The target is thioredoxin from Methanomicrobiales.

Target sequence: MKHPAKVPVVTDVEETHFVEFIRTNQYAVIDFWAEWCSPCQRIAPIMEELSMEFSDKVAFGKCNTDTNQRLAREFNIDAIPAIMLYANGQLVDRIIGAYPKDAIREKIVSKFRIR

Starting nanobody, numbered sequentially along the chain: QLQLVESGGGLVQPGGSLRLSCEASGFTFSKFYMGWYRQAPGKQRELVAFINRGGSTTYADSVKGRFTISRDNAKNTVYLQMNSLRPEDTAIYYCAAFEDLPMLVRTYWGKGTPVTVSS

Predicted complex (target, then binder):
Amino acid sequence: MKHPAKVPVVTDVEETHFVEFIRTNQYAVIDFWAEWCSPCQRIAPIMEELSMEFSDKVAFGKCNTDTNQRLAREFNIDAIPAIMLYANGQLVDRIIGAYPKDAIREKIVSKFRIR
Amino acid sequence: QLQLVESGGGLVQPGGSLRLSCEASGFTFSKFYMGWYRQAPGKQRELVAFINRGGSTTYADSVKGRFTISRDNAKNTVYLQMNSLRPEDTAIYYCAAFEDLPMLVRTYWGKGTPVTVSS
Repeated sequence: MKHPAKVPVVTDVEETHFVEFIRTNQYAVIDFWAEWCSPCQRIAPIMEELSMEFSDKVAFGKCNTDTNQRLAREFNIDAIPAIMLYANGQLVDRIIGAYPKDAIREKIVSKFRIR
Repeated sequence: QLQLVESGGGLVQPGGSLRLSCEASGFTFSKFYMGWYRQAPGKQRELVAFINRGGSTTYADSVKGRFTISRDNAKNTVYLQMNSLRPEDTAIYYCAAFEDLPMLVRTYWGKGTPVTVSS
């Protein structure tokens, strides 16, 4: 009998749905990125892996800064990848740069106080 | 200190042409990706054209076949040739430079040059 595999869920989050995304999920991690950004490409599979590891506790999103310039400006994003951590609709941390998976996981665990 | 200065904007009739220039100073230009963005009244800024370090280009669908981005690394300059201009191309055009660092990419913006396409 074949067990269903977990599927990575990193949602494309656009400006019009951003507030809904962070308000409807107690914990959210949002990756701000662009197609031309080489370090962004390196962490994309890491974010997919983390989305599976935290699938029942943390919502994962990604926001393309080229098509969401107003959000990028509003959050003063002048360097990418920028990984934003939201708890209860509030920004609680940001990680600027393509850090290793374990470093991102530690931030998620410590800032959200989850296992 | 990195600076980006756009020039070449102005008023032009529909069907006309303009060539924008962006001269960069204070850095090793050949190591940067470059782009042109535009912001029309009431809209958010959008990517128009992108050129990587090796000269490969990408364009927004709305400008393909009409606009050409190019770079001259010896002059630290990126260009946007805009042909067959339309009223919807009216916007402030911004030059962007992307510093590709080991862990992140930093974005630097010019002040913008206005382009008006009107009869």

All structures and outcomes here come from computation, and none from experiment.

## Variant 1

Problem: If M103F+T107K goes into the binder's CDR3 loop, is the complex more or less stable?

Solution: About equally stable, by prediction. K107 gains a salt bridge to target D66 and packing on target W36, while F103 loses methionine's contact with target Y99. Gains and losses may cancel. The starting design remains the parent, the best so far, on which new swaps are made.

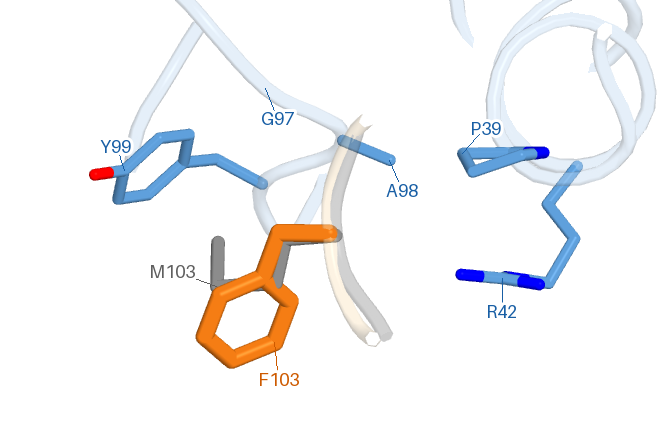
M103F near target R42, A98 and Y99, with the old side chain gray, the new one orange and target residues blue. In every panel, a dashed line is a polar contact in that particular model; the text counts only contacts that most of the models share.

## Variant 2

Problem: Would F50Y+V105W hurt how the binder sticks?

Solution: Yes, it is predicted to hurt. In the parent, F50 of CDR2 rests on target W36, and V105 of CDR3 nestles against target W36, C37 and P39. Both swaps add bulk, but the variant cannot be placed reliably, and neither can be blamed alone.

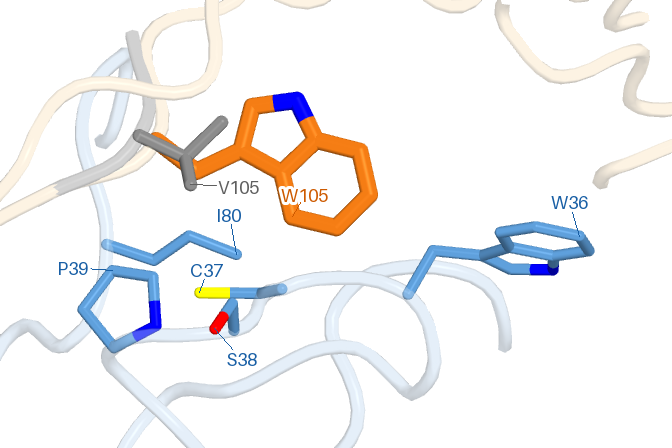
V105W beside target W36, C37 and P39.

## Variant 3

Problem: After F50Y+V105Y, does the binder attach better?

Solution: No, it is predicted to attach far less well. The parent's V105 shares a backbone hydrogen bond with target I80, so there may be little room for a ring. With no dependable model of the variant, that remains an inference.

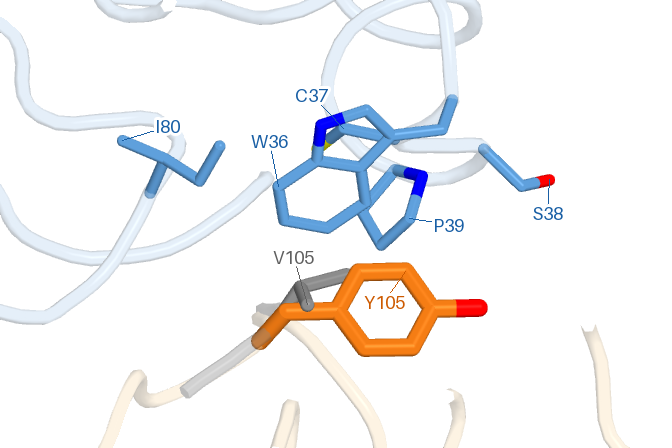
V105Y beside target W36, P39 and I80.

## Variant 4

Problem: Does F98Y, in CDR3, enhance binding?

Solution: No, it reduces predicted binding. Both rings lie against target W36. The added hydroxyl finds no hydrogen-bond partner on the target, so it may pay for shedding water and get nothing back.

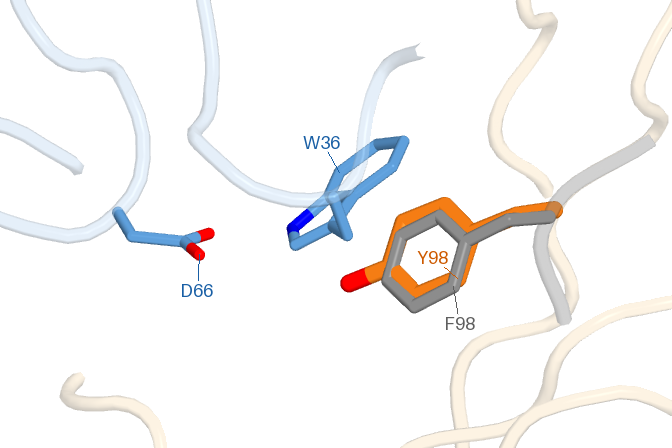
F98Y with target W36 and D66.

## Variant 5

Problem: Does V105E+R106M improve binding, or is it a liability?

Solution: It is a large predicted liability, and no trustworthy pose emerges. Glutamate brings a charge where valine meets a nonpolar patch, which is plausibly costly. Losing binder R106, which grazes target D78 and A79, may also contribute.

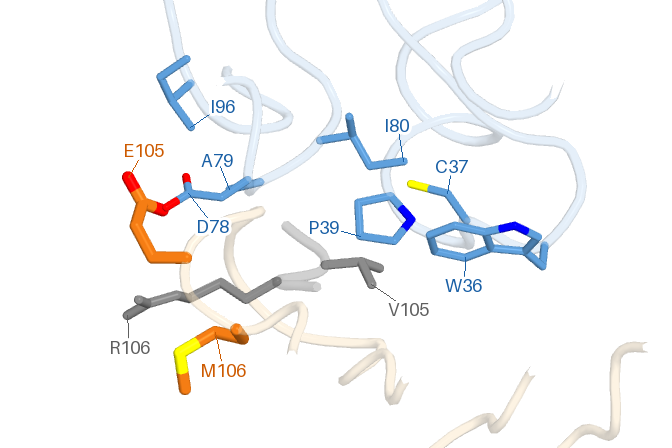
V105E+R106M laid onto the parent's pose, near target W36, P39, D78 and A79.

## Variant 6

Problem: What verdict would you give V105W alone?

Solution: Unfavourable; predicted binding goes down, and the binder's placement becomes uncertain. Tryptophan therefore does harm even without F50Y, probably because it is too large for valine's seat against target W36, C37 and P39.

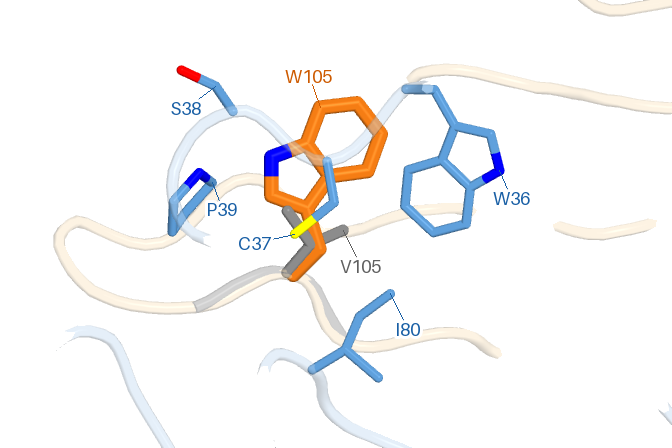
V105W with target W36, C37, P39 and I80.

## Variant 7

Problem: With M103G, is the complex more or less stable?

Solution: Less stable, by prediction, with no clear pose. Binder M103 leans on target Y99 and makes a backbone hydrogen bond with target A98. Glycine removes the side chain and may also loosen the loop.

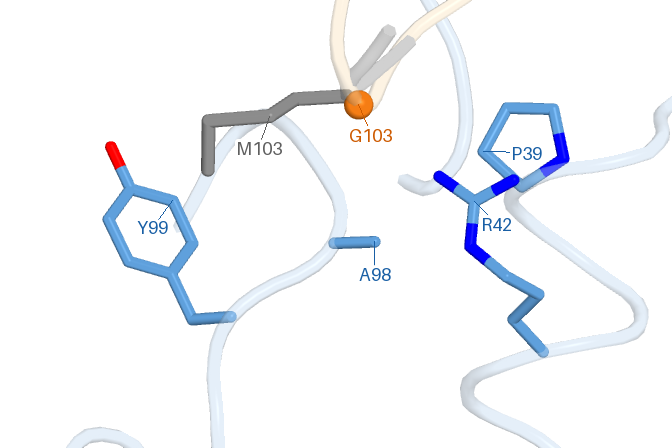
M103G near target A98 and Y99.

## Variant 8

Problem: Would T107N hurt the binder's grip?

Solution: No, no real effect is expected. Asparagine keeps the backbone hydrogen bond with target D78, adds packing there and bonds to the backbone of target I77. A new hydrogen bond may merely replace one made with water.

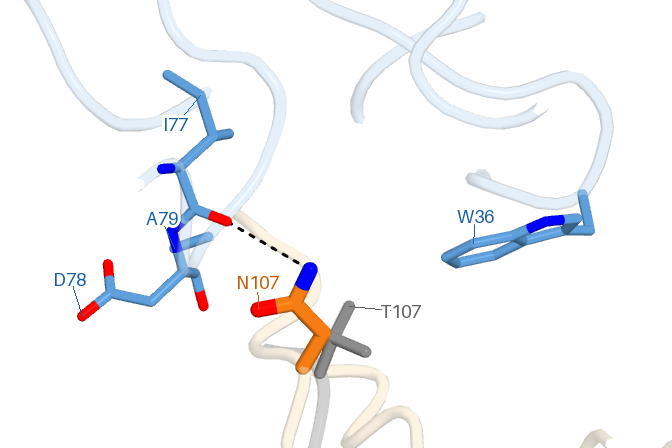
T107N beside target I77, D78 and A79.

## Variant 9

Problem: Does the binder attach better after V105L+R106F?

Solution: No, predicted attachment is far weaker, and the pose is unresolved. Leucine keeps valine's nonpolar character but changes the shape facing target W36, C37 and P39. Phenylalanine removes a positive charge near target D78. Either could be responsible.

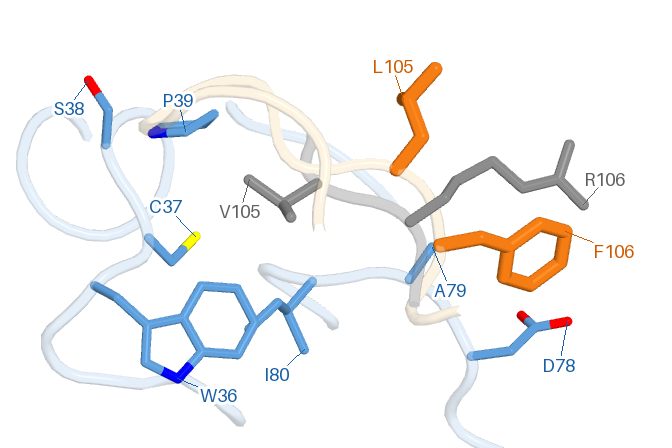
V105L+R106F laid onto the parent's pose, near target W36, P39, D78 and A79.

## Variant 10

Problem: Does F98H enhance binding?

Solution: Yes, it greatly enhances predicted binding, and this variant becomes the parent. Histidine sits against target W36 just as phenylalanine does, so the contacts do not explain the gain. A smaller, more polar ring may suit this spot.

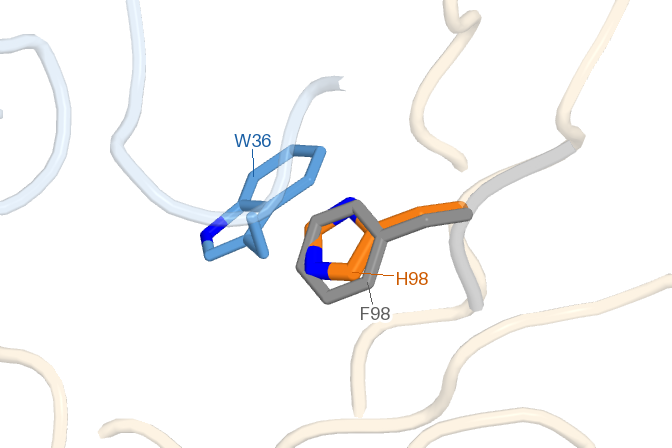
F98H against target W36.

## Variant 11

Problem: Is H98W an improvement or a liability?

Solution: A severe liability, by prediction. Histidine's packing on target W36 gives way to a complex that cannot be modelled with confidence. The double ring may simply need too much space.

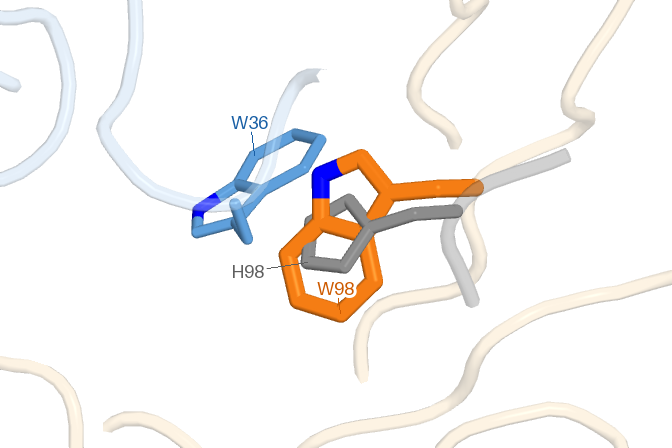
H98W beside target W36.

## Variant 12

Problem: What is your verdict on N52D, in CDR2?

Solution: Favourable; predicted binding goes up, and N52D joins F98H in the parent. Neither asparagine nor aspartate touches the target consistently, and binder R45 loses its hydrogen bond to target Q69. The contacts leave this gain unexplained.

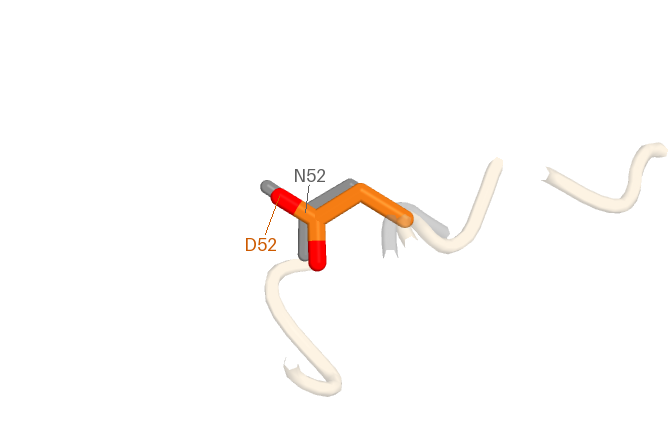
N52D, with no target residue close enough to be drawn.

## Variant 13

Problem: If V105Y alone goes into this parent, is the complex more or less stable?

Solution: Far less stable, as computed. Tyrosine retains valine's contacts with target W36, C37, P39 and I80. A few contacts appear elsewhere, but the backbone of binder P102 loses its hydrogen bond to target R42. The loop may accommodate the ring only under strain.

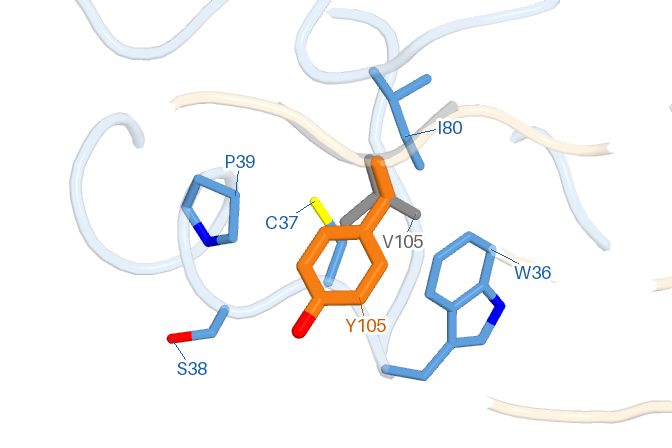
V105Y against target W36, C37, P39 and I80.

## Variant 14

Problem: Would R106V hurt how the binder sticks?

Solution: Yes, it is predicted to hurt badly. Arginine only brushes target D78 and A79, yet with valine the binder adopts a different pose, with no lasting contact at this position. Arginine may support the loop's shape or orientation.

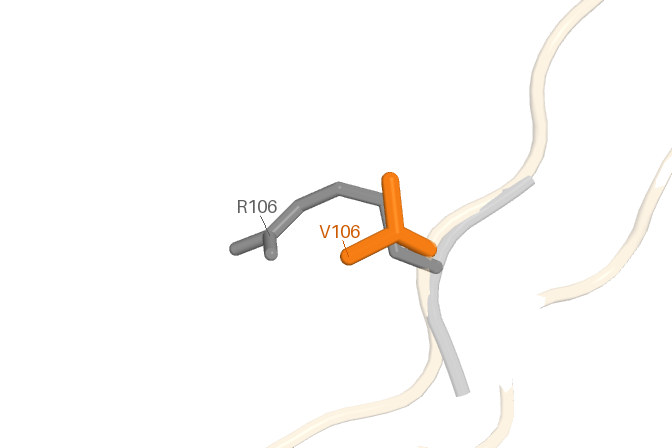
R106V with the parent laid onto the new pose and no target residue close enough to be drawn.

## Variant 15

Problem: After L104F, in CDR3, does the binder attach better?

Solution: No, it is expected to attach about as before. Leucine skims several target residues, whereas phenylalanine settles onto target A79 and I96. The ring seems to fit without adding an advantage, so the parent keeps leucine.

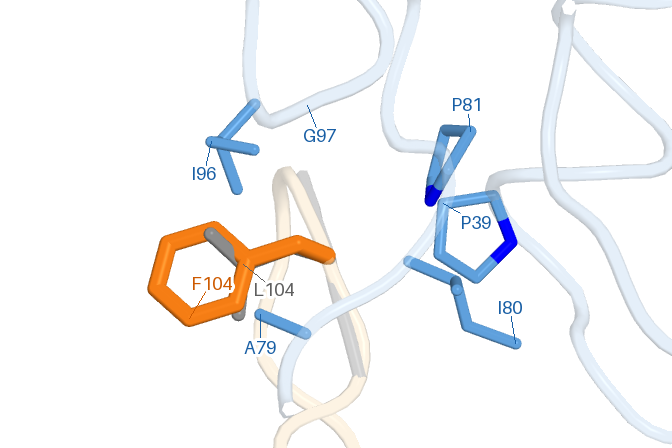
L104F near target A79, P81 and I96.

## Variant 16

Problem: Does H98I enhance binding?

Solution: No, it sharply reduces predicted binding. Isoleucine still touches target W36, so that contact alone cannot account for histidine's advantage. A branched hydrocarbon may be a poor substitute for a flat, polar ring.

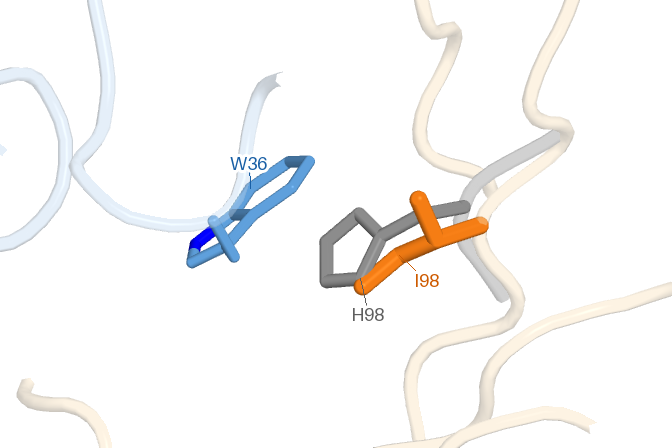
H98I against target W36.

## Variant 17

Problem: Does R106K+T107V improve binding, or is it a liability?

Solution: It is a major predicted liability. K106 forms a salt bridge with target D78, while V107 keeps the backbone bond to that residue and adds packing on target W36. These contacts do not explain the drop. Loss of arginine is a suspect, given R106V, but this pair does not isolate it.

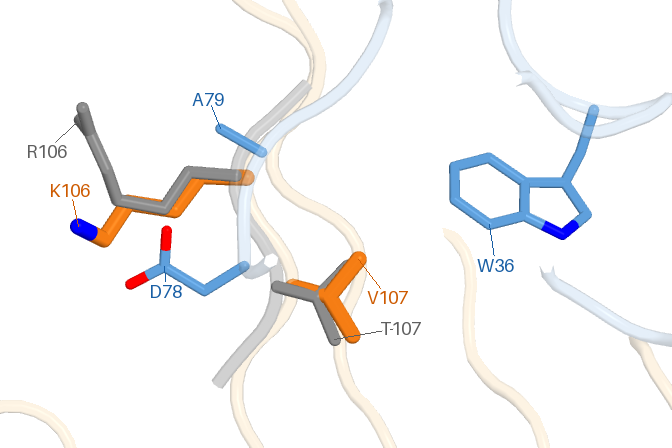
R106K+T107V with target W36, D78 and A79.

## Variant 18

Problem: What verdict does M103D earn?

Solution: Unfavourable; predicted binding goes down. Aspartate preserves the backbone bond with target A98 and forms a salt bridge to target R42, but gives up packing on target Y99. As with glycine, losing methionine's nonpolar bulk may be the cost.

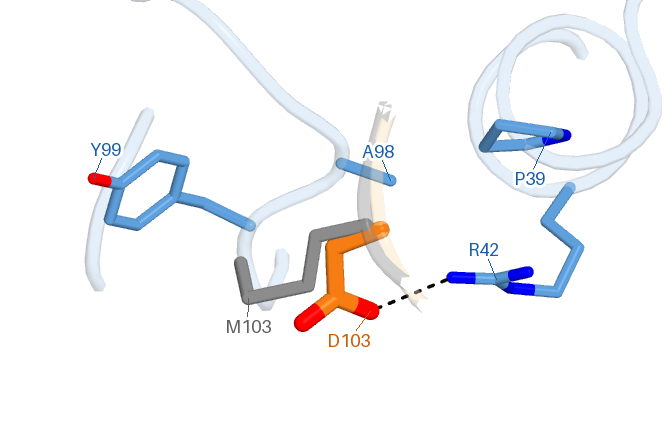
M103D near target R42, A98 and Y99.

## Variant 19

Problem: With Y33S+F50R, is the complex more or less stable?

Solution: More stable, by prediction, and both swaps are kept. In CDR1, serine gives up tyrosine's faint contact with target W36, while R50 takes over phenylalanine's packing on that residue. Arginine against tryptophan could provide a cation–π interaction, but neither swap is tested alone.

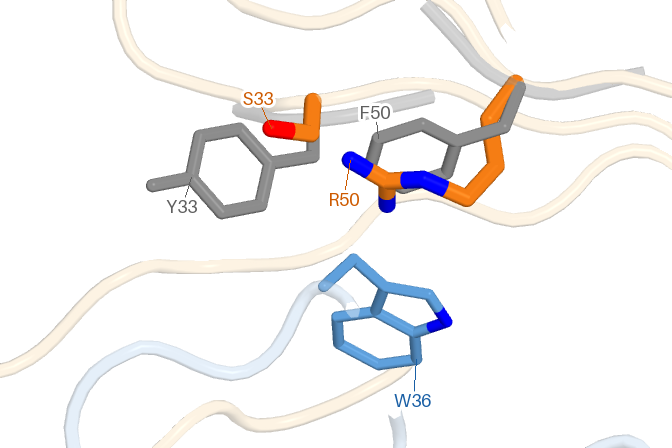
Y33S+F50R around target W36.

## What the target wants

The best design is F98H+N52D+Y33S+F50R. It is predicted to bind far better than the start, with a confidently modelled interface.

Final sequence: QLQLVESGGGLVQPGGSLRLSCEASGFTFSKFSMGWYRQAPGKQRELVARIDRGGSTTYADSVKGRFTISRDNAKNTVYLQMNSLRPEDTAIYYCAAHEDLPMLVRTYWGKGTPVTVSS

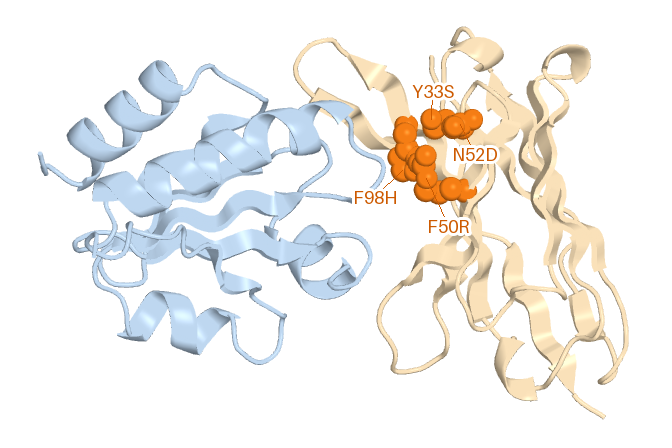
The final complex, with the target pale blue, the binder pale orange and side chains that differ from the start as orange spheres.

The predictions favour a CDR3 that binds through its backbone, with binder P102, M103, V105 and T107 hydrogen-bonded to target R42, A98, I80 and D78, respectively. The framework adds a second patch, where binder Y37 bonds to target D66 and binder Q44 to the backbone of target T67, Q69 and R70.

Around target W36, they favour a small valine at binder position 105, histidine at 98, and arginine at 50 paired with serine at 33. Elsewhere in the binder, they prefer a sizeable nonpolar residue at 103, along with aspartate at 52 and arginine at 106, although these last two make little or no contact. Position 104 tolerates phenylalanine, and 107 tolerates asparagine.

The predictions argue against large rings at 105, bulkier or purely nonpolar residues at 98, glycine or aspartate at 103, and replacing R106, even when the variant shows an attractive new salt bridge.